The target is an importin N-terminal domain-containing protein from flowering plants (Mesangiospermae), possibly a single domain of it: MALSESDLPAIYSFLTNSLSGDENVRKPAEEALAQCESRPGFCSCLMEIIGAKHLANQVDVRLMASLYFKNSINRYWRKRRDSS

The starting design is a 93-residue minibinder: QTKEEKLEFIEKIAEIIHEALKEADENDPELEKEFRGLFSILVKILFGESPEKREKVAKELMEKISKANTPEEVKKALKEVMEKYGIKIEDVQ

Backbone model:
Amino acid sequence: MALSESDLPAIYSFLTNSLSGDENVRKPAEEALAQCESRPGFCSCLMEIIGAKHLANQVDVRLMASLYFKNSINRYWRKRRDSS
Amino acid sequence: QTKEEKLEFIEKIAEIIHEALKEADENDPELEKEFRGLFSILVKILFGESPEKREKVAKELMEKISKANTPEEVKKALKEVMEKYGIKIEDVQ
């Protein structure tokens, strides 16, 4: 099921939790983000967070969003016919 | 966030999309739709909320970046579009 603007708060929460030093907070967030990476609309949601004016001072969150953006594109937007 | 940092960030996003375009299956219409969506959001970041300007600029930017072969050509395409539409880097989100 495609991700949309209504999913932005959840994705933002996953990104902020993925920065936690507490493994019990960080690991579930990392897993939730991994489950989102192949879903349509994930990269669009990440770009909305990256470009949001009200988040401009949250450099760590924006860097994390950029990292997931790059990973999602590299893993799911490339030609994969010969991998198996 | 400085002007230089904003420009570098936008350039890195454009370069990531360009790299993916080079690796994409050219015959996959679902990916083409997703790329068009990404360019639309990139232009939204550059221009804000104007839907009419956004669609026109997104088409032009996608066309220029599709033709680029190097990271320097991607940066040039961004700069050309920003200059054409009077976008100053300090006005970018």

The site is largely helical. Binder helix 1 lies against target I50, F69 and I73, and helix 2 against target M47 and W77, with salt bridges to target E48 and R78. All structures and binding verdicts here come from computation, not experiment. Each step alters the parent sequence, meaning the best design so far, and replacements are always in the binder.

## Step 1: L31G, F35I, L38F, K44L

In helix 2, L31 and F35 touch target W77, L38 meets target C43, M47, F69 and W77, and K44 pairs with target E48. Replacing all four is computed to be unfavorable. No reliable binding mode emerges, perhaps because nonpolar cover and a salt bridge are removed together.

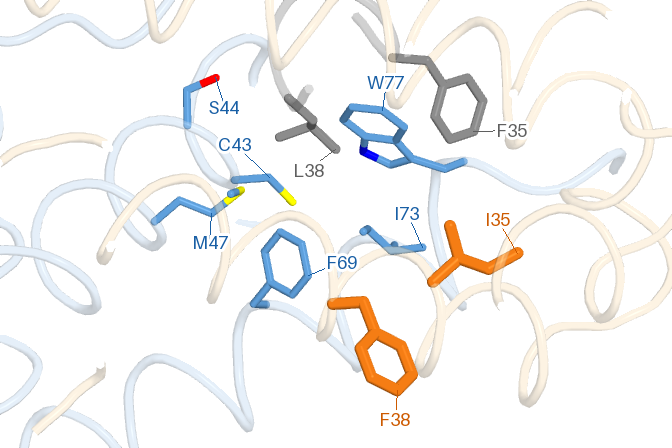
L38F and F35I overlaid on the parent pose, with old side chains gray, new ones orange, and target residues including M47, F69 and W77 blue. Each close-up shows one of several predicted models, with close polar atoms joined by dashes; the discussion ignores those that don't recur across predictions.

## Step 2: E34R

Binder E34, in helix 2, rests against target W77. With arginine there, the modelled interface deteriorates. The binder's placement becomes uncertain; a positive charge may be unwelcome near target R78 and K79.

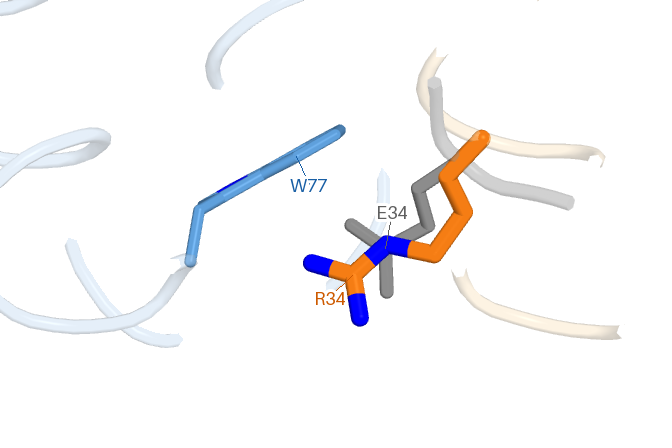
E34R beside target W77.

## Step 3: F9I, E34K, F35P, L38V

F9 in helix 1 touches target I50, while E34, F35 and L38 share target W77. The set is predicted to weaken binding. No dependable complex results. Proline, which lacks the amide hydrogen a helix needs, is a plausible but unisolated cause.

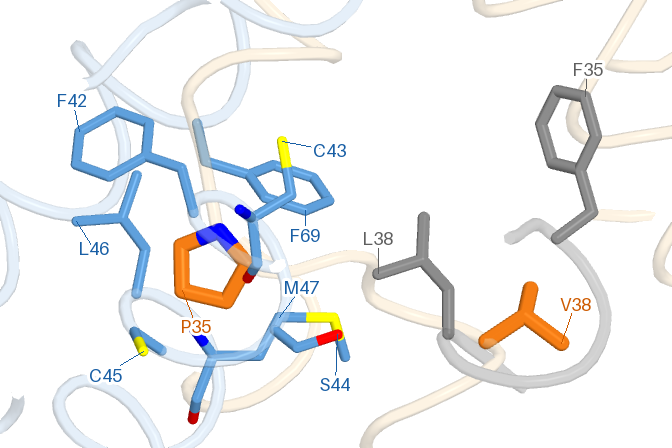
L38V and F35P overlaid on the parent pose, near target C43, M47 and F69.

## Step 4: D25S, E34D, L38K, I41V

Loop residue D25 touches target K79, E34 and L38 meet target W77, and I41 in helix 2 lies against target S44 and M47. This combination is computed to be unfavorable. Its contacts cannot be trusted, but burying lysine's charge among nonpolar groups is probably costly.

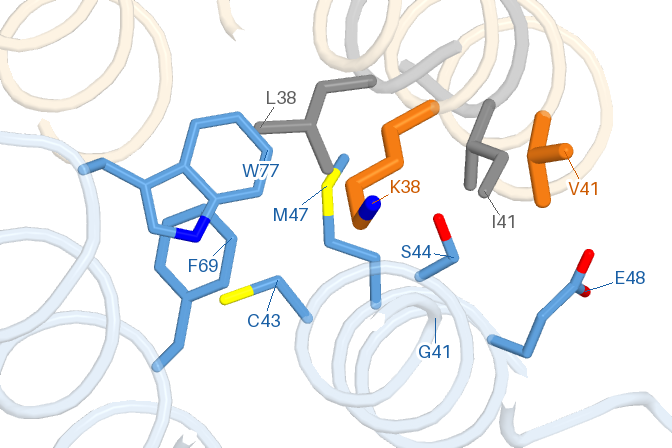
L38K and I41V overlaid on the parent pose, near target S44, M47 and W77.

## Step 5: I16V, E23S, L31I, L38K

In helix 1, I16 touches target F69, K70 and I73, and E23 forms a salt bridge with target R78; L31 and L38 contact target W77. The modelled interface deteriorates, leaving no clear placement. Lysine at 38 is again suspect, as is removing the charge at 23.

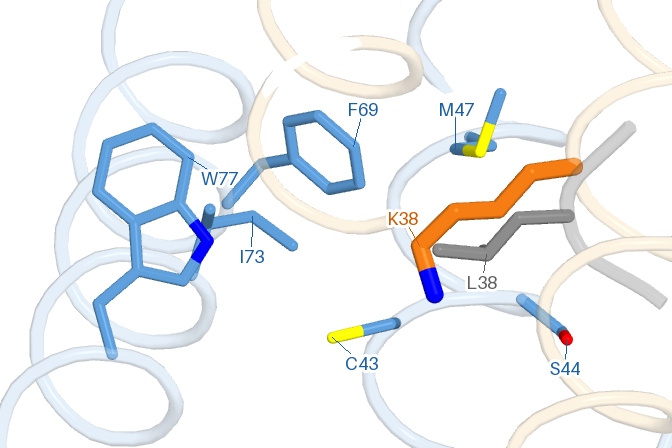
L38K among target C43, M47, F69 and W77.

## Step 6: E34K

E34, the neighbour of target W77, now becomes lysine on its own. Binding is predicted to weaken, and the docking is unresolved. Together with step 2, this suggests that positive charge suits the position poorly.

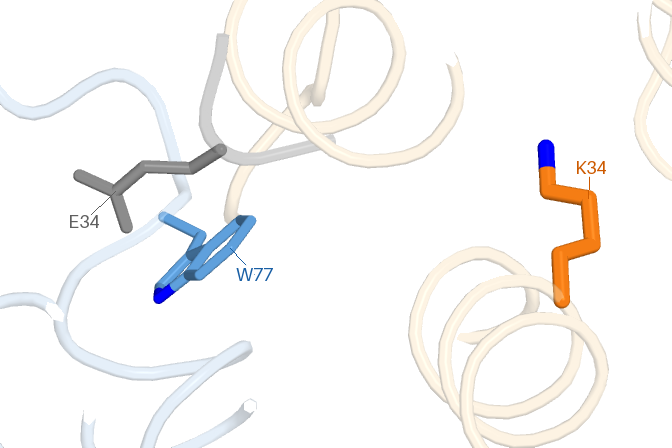
E34K overlaid on the parent pose beside target W77.

## Step 7: Q1Y, I13D, E23V, E34L

Terminal Q1 grazes target A56, I13 in helix 1 meets target I50 and F69, E23 pairs with target R78, and E34 touches target W77. Changing them is computed to be unfavorable, so the starting design remains the parent sequence. No convincing arrangement appears; aspartate at 13 would probably shed water without finding a charged partner.

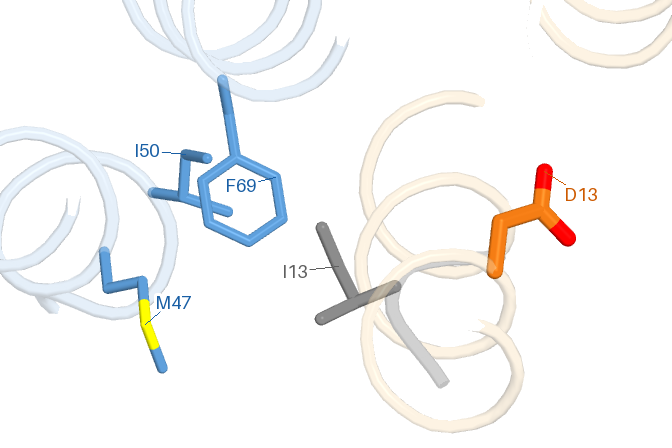
I13D near target M47, I50 and F69.

## Step 8: F9I, G37S, T70S, Q93M

F9 touches target I50 and terminal Q93 touches target K53, while G37 in helix 2 and loop residue T70 have no steady partner. The modelled interface improves greatly, and all four replacements enter the parent sequence.

M93 lies against target I50 and G51 and makes a backbone hydrogen bond to target R62. S37 hydrogen-bonds to target S44, I9 only brushes the target, S70 stays out of steady contact, and E34 gains target P40. Methionine's flexible nonpolar chain and serine's hydroxyl may both help, though this step cannot divide the credit.

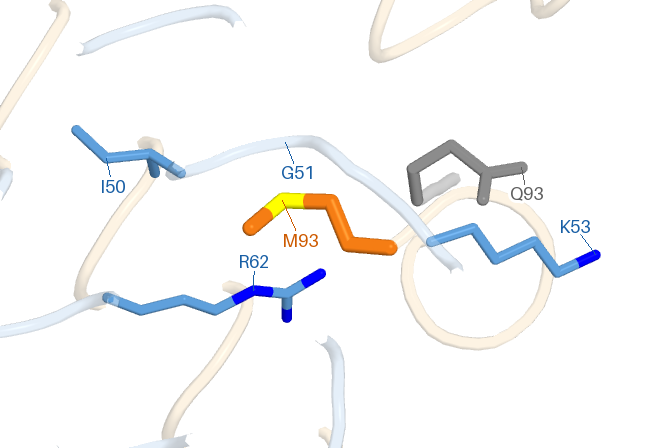
Q93M with target I50, G51, K53 and R62.

## Step 9: A24W, E34V, F35M, V92W

Loop residues A24 and V92 skim the target, near its K79 and K53 respectively. F35 touches target W77, as does E34, which also meets target P40 and hydrogen-bonds to the backbone of target G41. These replacements are predicted to weaken binding sharply. No credible complex remains. Valine's side chain cannot make that hydrogen bond, and the tryptophans may crowd the edges.

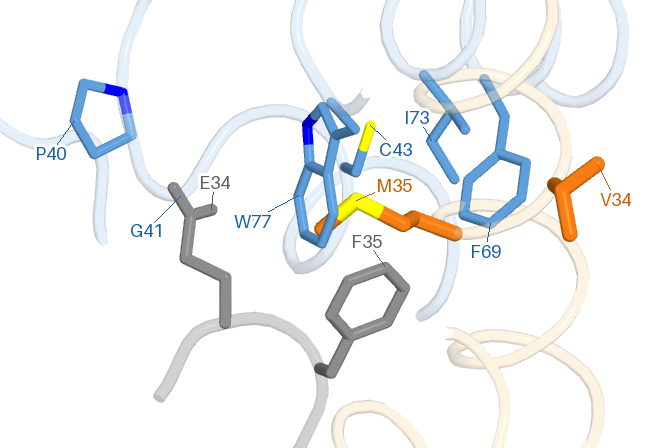
E34V and F35M overlaid on the parent pose, near target P40, G41 and W77.

## Step 10: E23V

E23 forms a salt bridge with target R78 and a backbone-to-backbone hydrogen bond with target K79. Valine here is computed to be highly unfavorable. The binder loses its defined placement, suggesting that the charge pair anchors this end of helix 1.

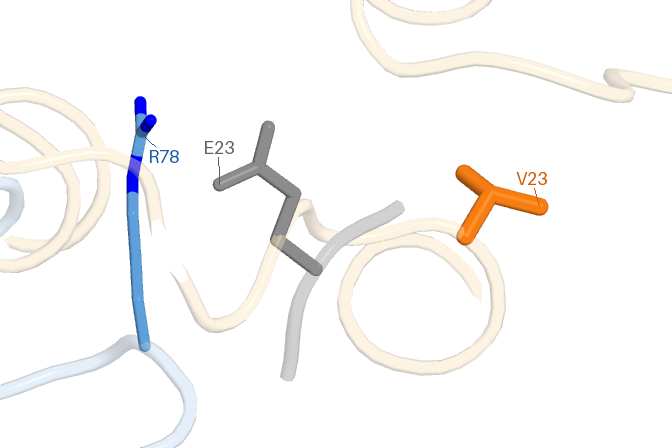
E23V overlaid on the parent pose beside target R78.

## Step 11: E15I

E15 sits in helix 1 without a lasting target contact. Isoleucine is predicted to strengthen binding and is carried forward. It makes no steady contact either, so the contacts do not explain the gain.

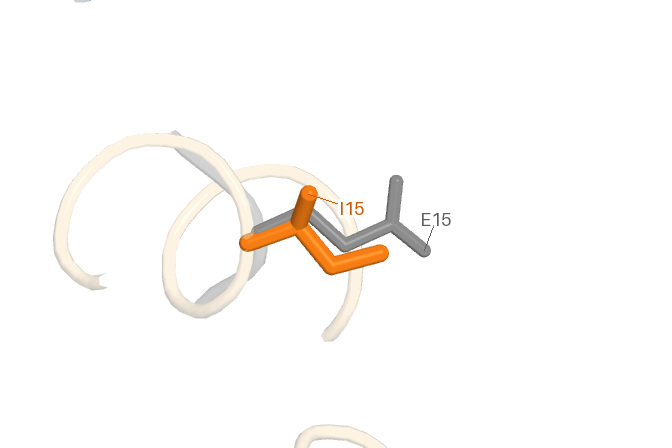
E15I, with no target residue close enough to draw.

## Step 12: I13L

I13 nestles against target M47, I50 and F69. With its isomer leucine, the modelled interface deteriorates. L13 keeps only target I50, and binder I9 loses target L63, although A20 gains target I73 and E26 pairs with target K79. Shape appears to matter here as well as hydrophobicity, since isoleucine branches closer to the backbone.

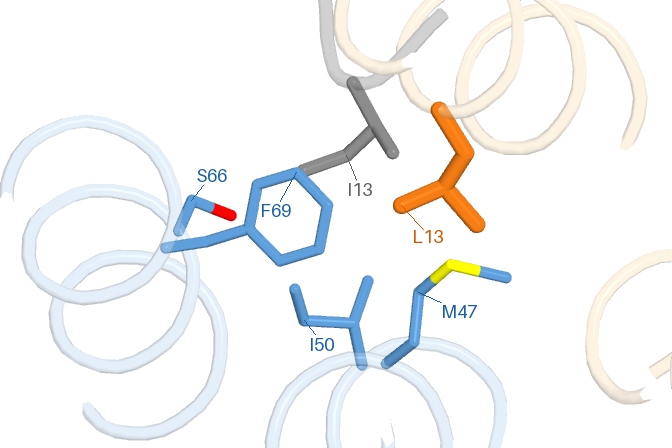
I13L among target M47, I50, S66 and F69.

## Step 13: L38G

L38 reaches target C43, S44, M47, F69 and W77. Removing its side chain is predicted to weaken binding greatly. No trustworthy docking survives, probably because glycine leaves a cavity and loosens the helix.

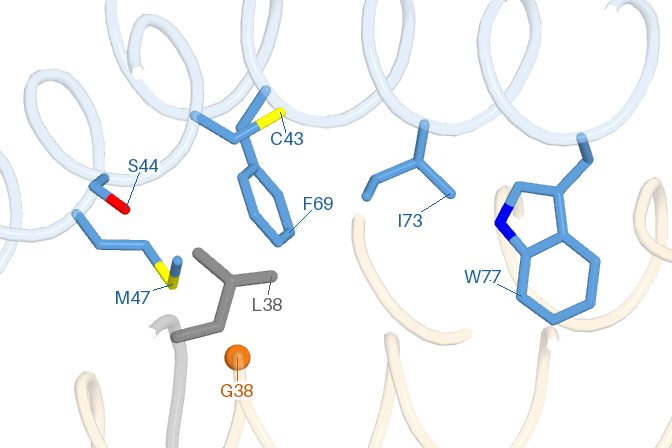
L38G among target C43, M47, F69 and W77.

## Step 14: I65F

I65 belongs to helix 3 and has no regular target partner. Phenylalanine is computed to be favorable and joins the parent sequence. F65 also lacks steady target contact; better packing within the binder is possible, but only a guess.

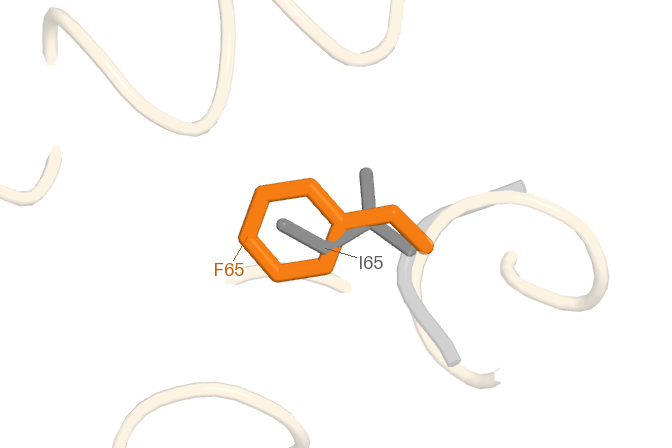
I65F, with no target residue near enough to show.

## Step 15: F35N

F35 rests on target W77. When it becomes asparagine, the modelled interface deteriorates markedly. N35 only grazes that ring, and although binder A20 now reaches it, E23, E34 and L38 lose their links to target K79, P40 and S44 respectively. A small polar amide apparently cannot stand in for a broad aromatic surface.

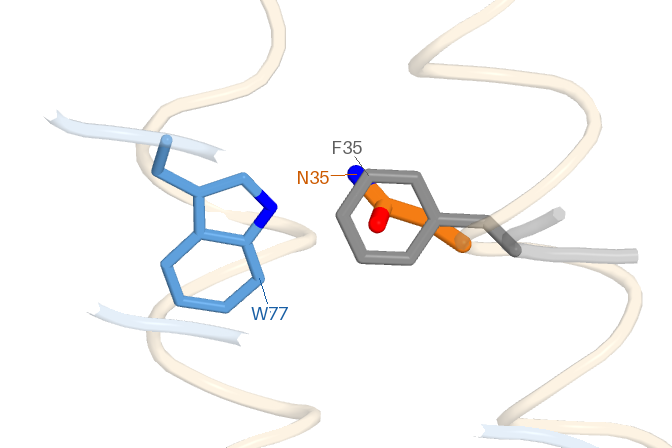
F35N beside target W77.

## Step 16: M93Q

M93 touches target I50, G51 and R62, with a backbone hydrogen bond to the last. Restoring glutamine is computed to be strongly unfavorable. Q93 makes only glancing contacts, binder Q1 loses target V59, and D91 loses its backbone hydrogen bond to target K53. This isolates one replacement from step 8 and suggests that methionine pins down the tail.

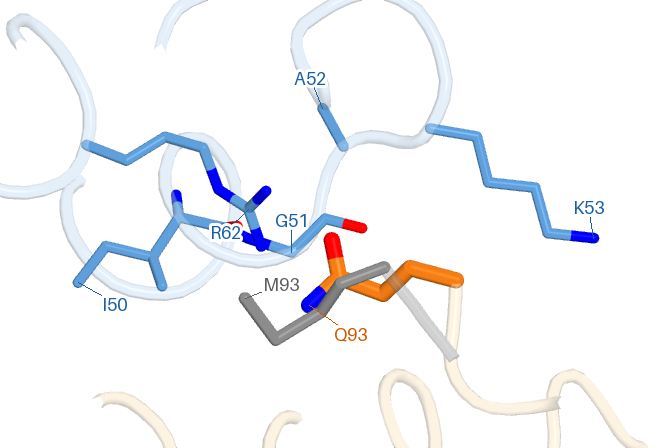
M93Q with target I50, G51, A52, K53 and R62.

## Step 17: V92E

V92, in the tail, has no persistent target contact in the current parent sequence. Glutamate is predicted to weaken binding substantially. E92 just brushes target K53, and A20 gains target I73, but Q1, I9 and D91 lose their links to target V59, L63 and K53 respectively. The added charge may shift the tail without earning a salt bridge.

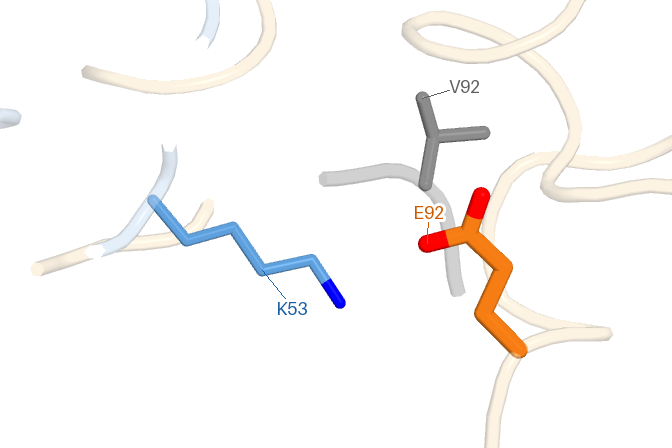
V92E beside target K53, with the old binder overlaid on the new pose.

## Step 18: L38P

L38 occupies the patch around target M47, F69 and W77. With proline, the modelled interface deteriorates severely, and the binder has no settled position. Proline probably distorts helix 2 and, like the other substitutes tried here, fails to reproduce leucine's fit.

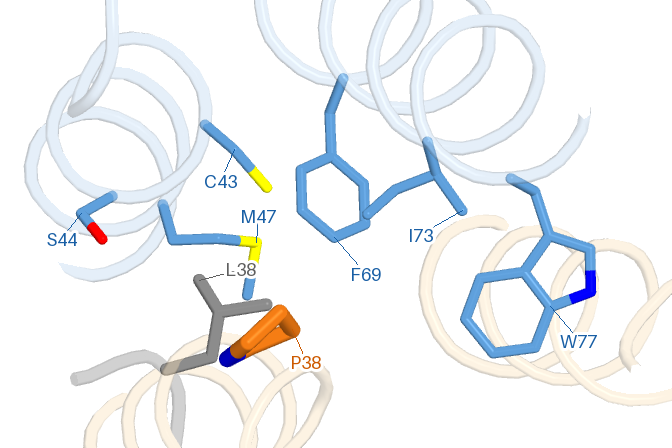
L38P among target C43, M47, F69 and W77.

## Step 19: M93E

M93, lying against target I50, G51 and R62, becomes glutamate. The change is computed to be very unfavorable. E93 keeps the backbone hydrogen bond to target R62 but leans on target K53 instead. Binder D91 loses its bond to target K53 and L38 loses target S44, while A20 gains target I73. As with glutamine, the missing ingredient seems to be nonpolar contact.

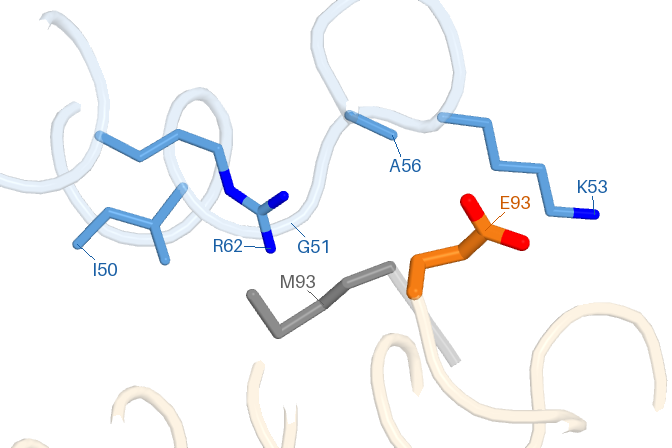
M93E with target I50, G51, K53, A56 and R62.

## The resulting design

The best design is the one from step 14: QTKEEKLEIIEKIAIIIHEALKEADENDPELEKEFRSLFSILVKILFGESPEKREKVAKELMEKFSKANSPEEVKKALKEVMEKYGIKIEDVM

It carries F9I, E15I, G37S, I65F, T70S and Q93M. Its interface is confidently modelled, and its predicted binding is far better than at the start.

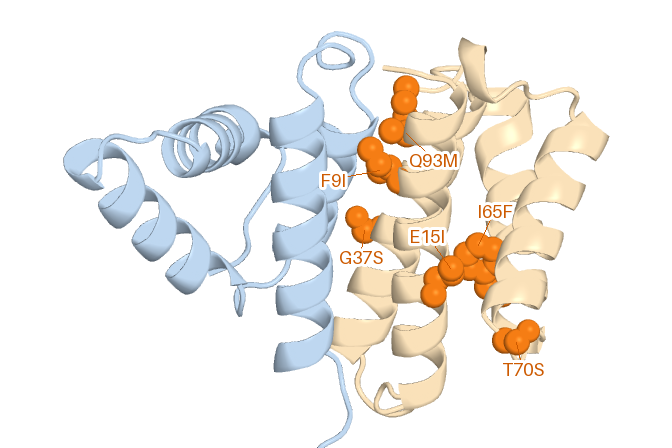
The whole final complex, target pale blue and binder pale orange, with side chains that differ from the start as orange spheres.

The predictions favor a closely fitted nonpolar centre: isoleucine at binder 13 against target M47, I50 and F69, phenylalanine at 35 on target W77, and leucine at 38 reaching target M47, F69 and W77. Around it, they favor glutamate at 23 for target R78 and R81, glutamate at 34 for the target G41 backbone, and methionine at 93 against target I50 and G51. Binder S37 and K44 add polar links that were never tested alone, while I15 and F65 help in the models without steady target contact.

The predictions argue against glycine or proline at 38, positive charge at 34, losing the acid at 23, polar substitutes at 35 or 93, and glutamate at 92. At 13, even leucine is predicted to fit less well.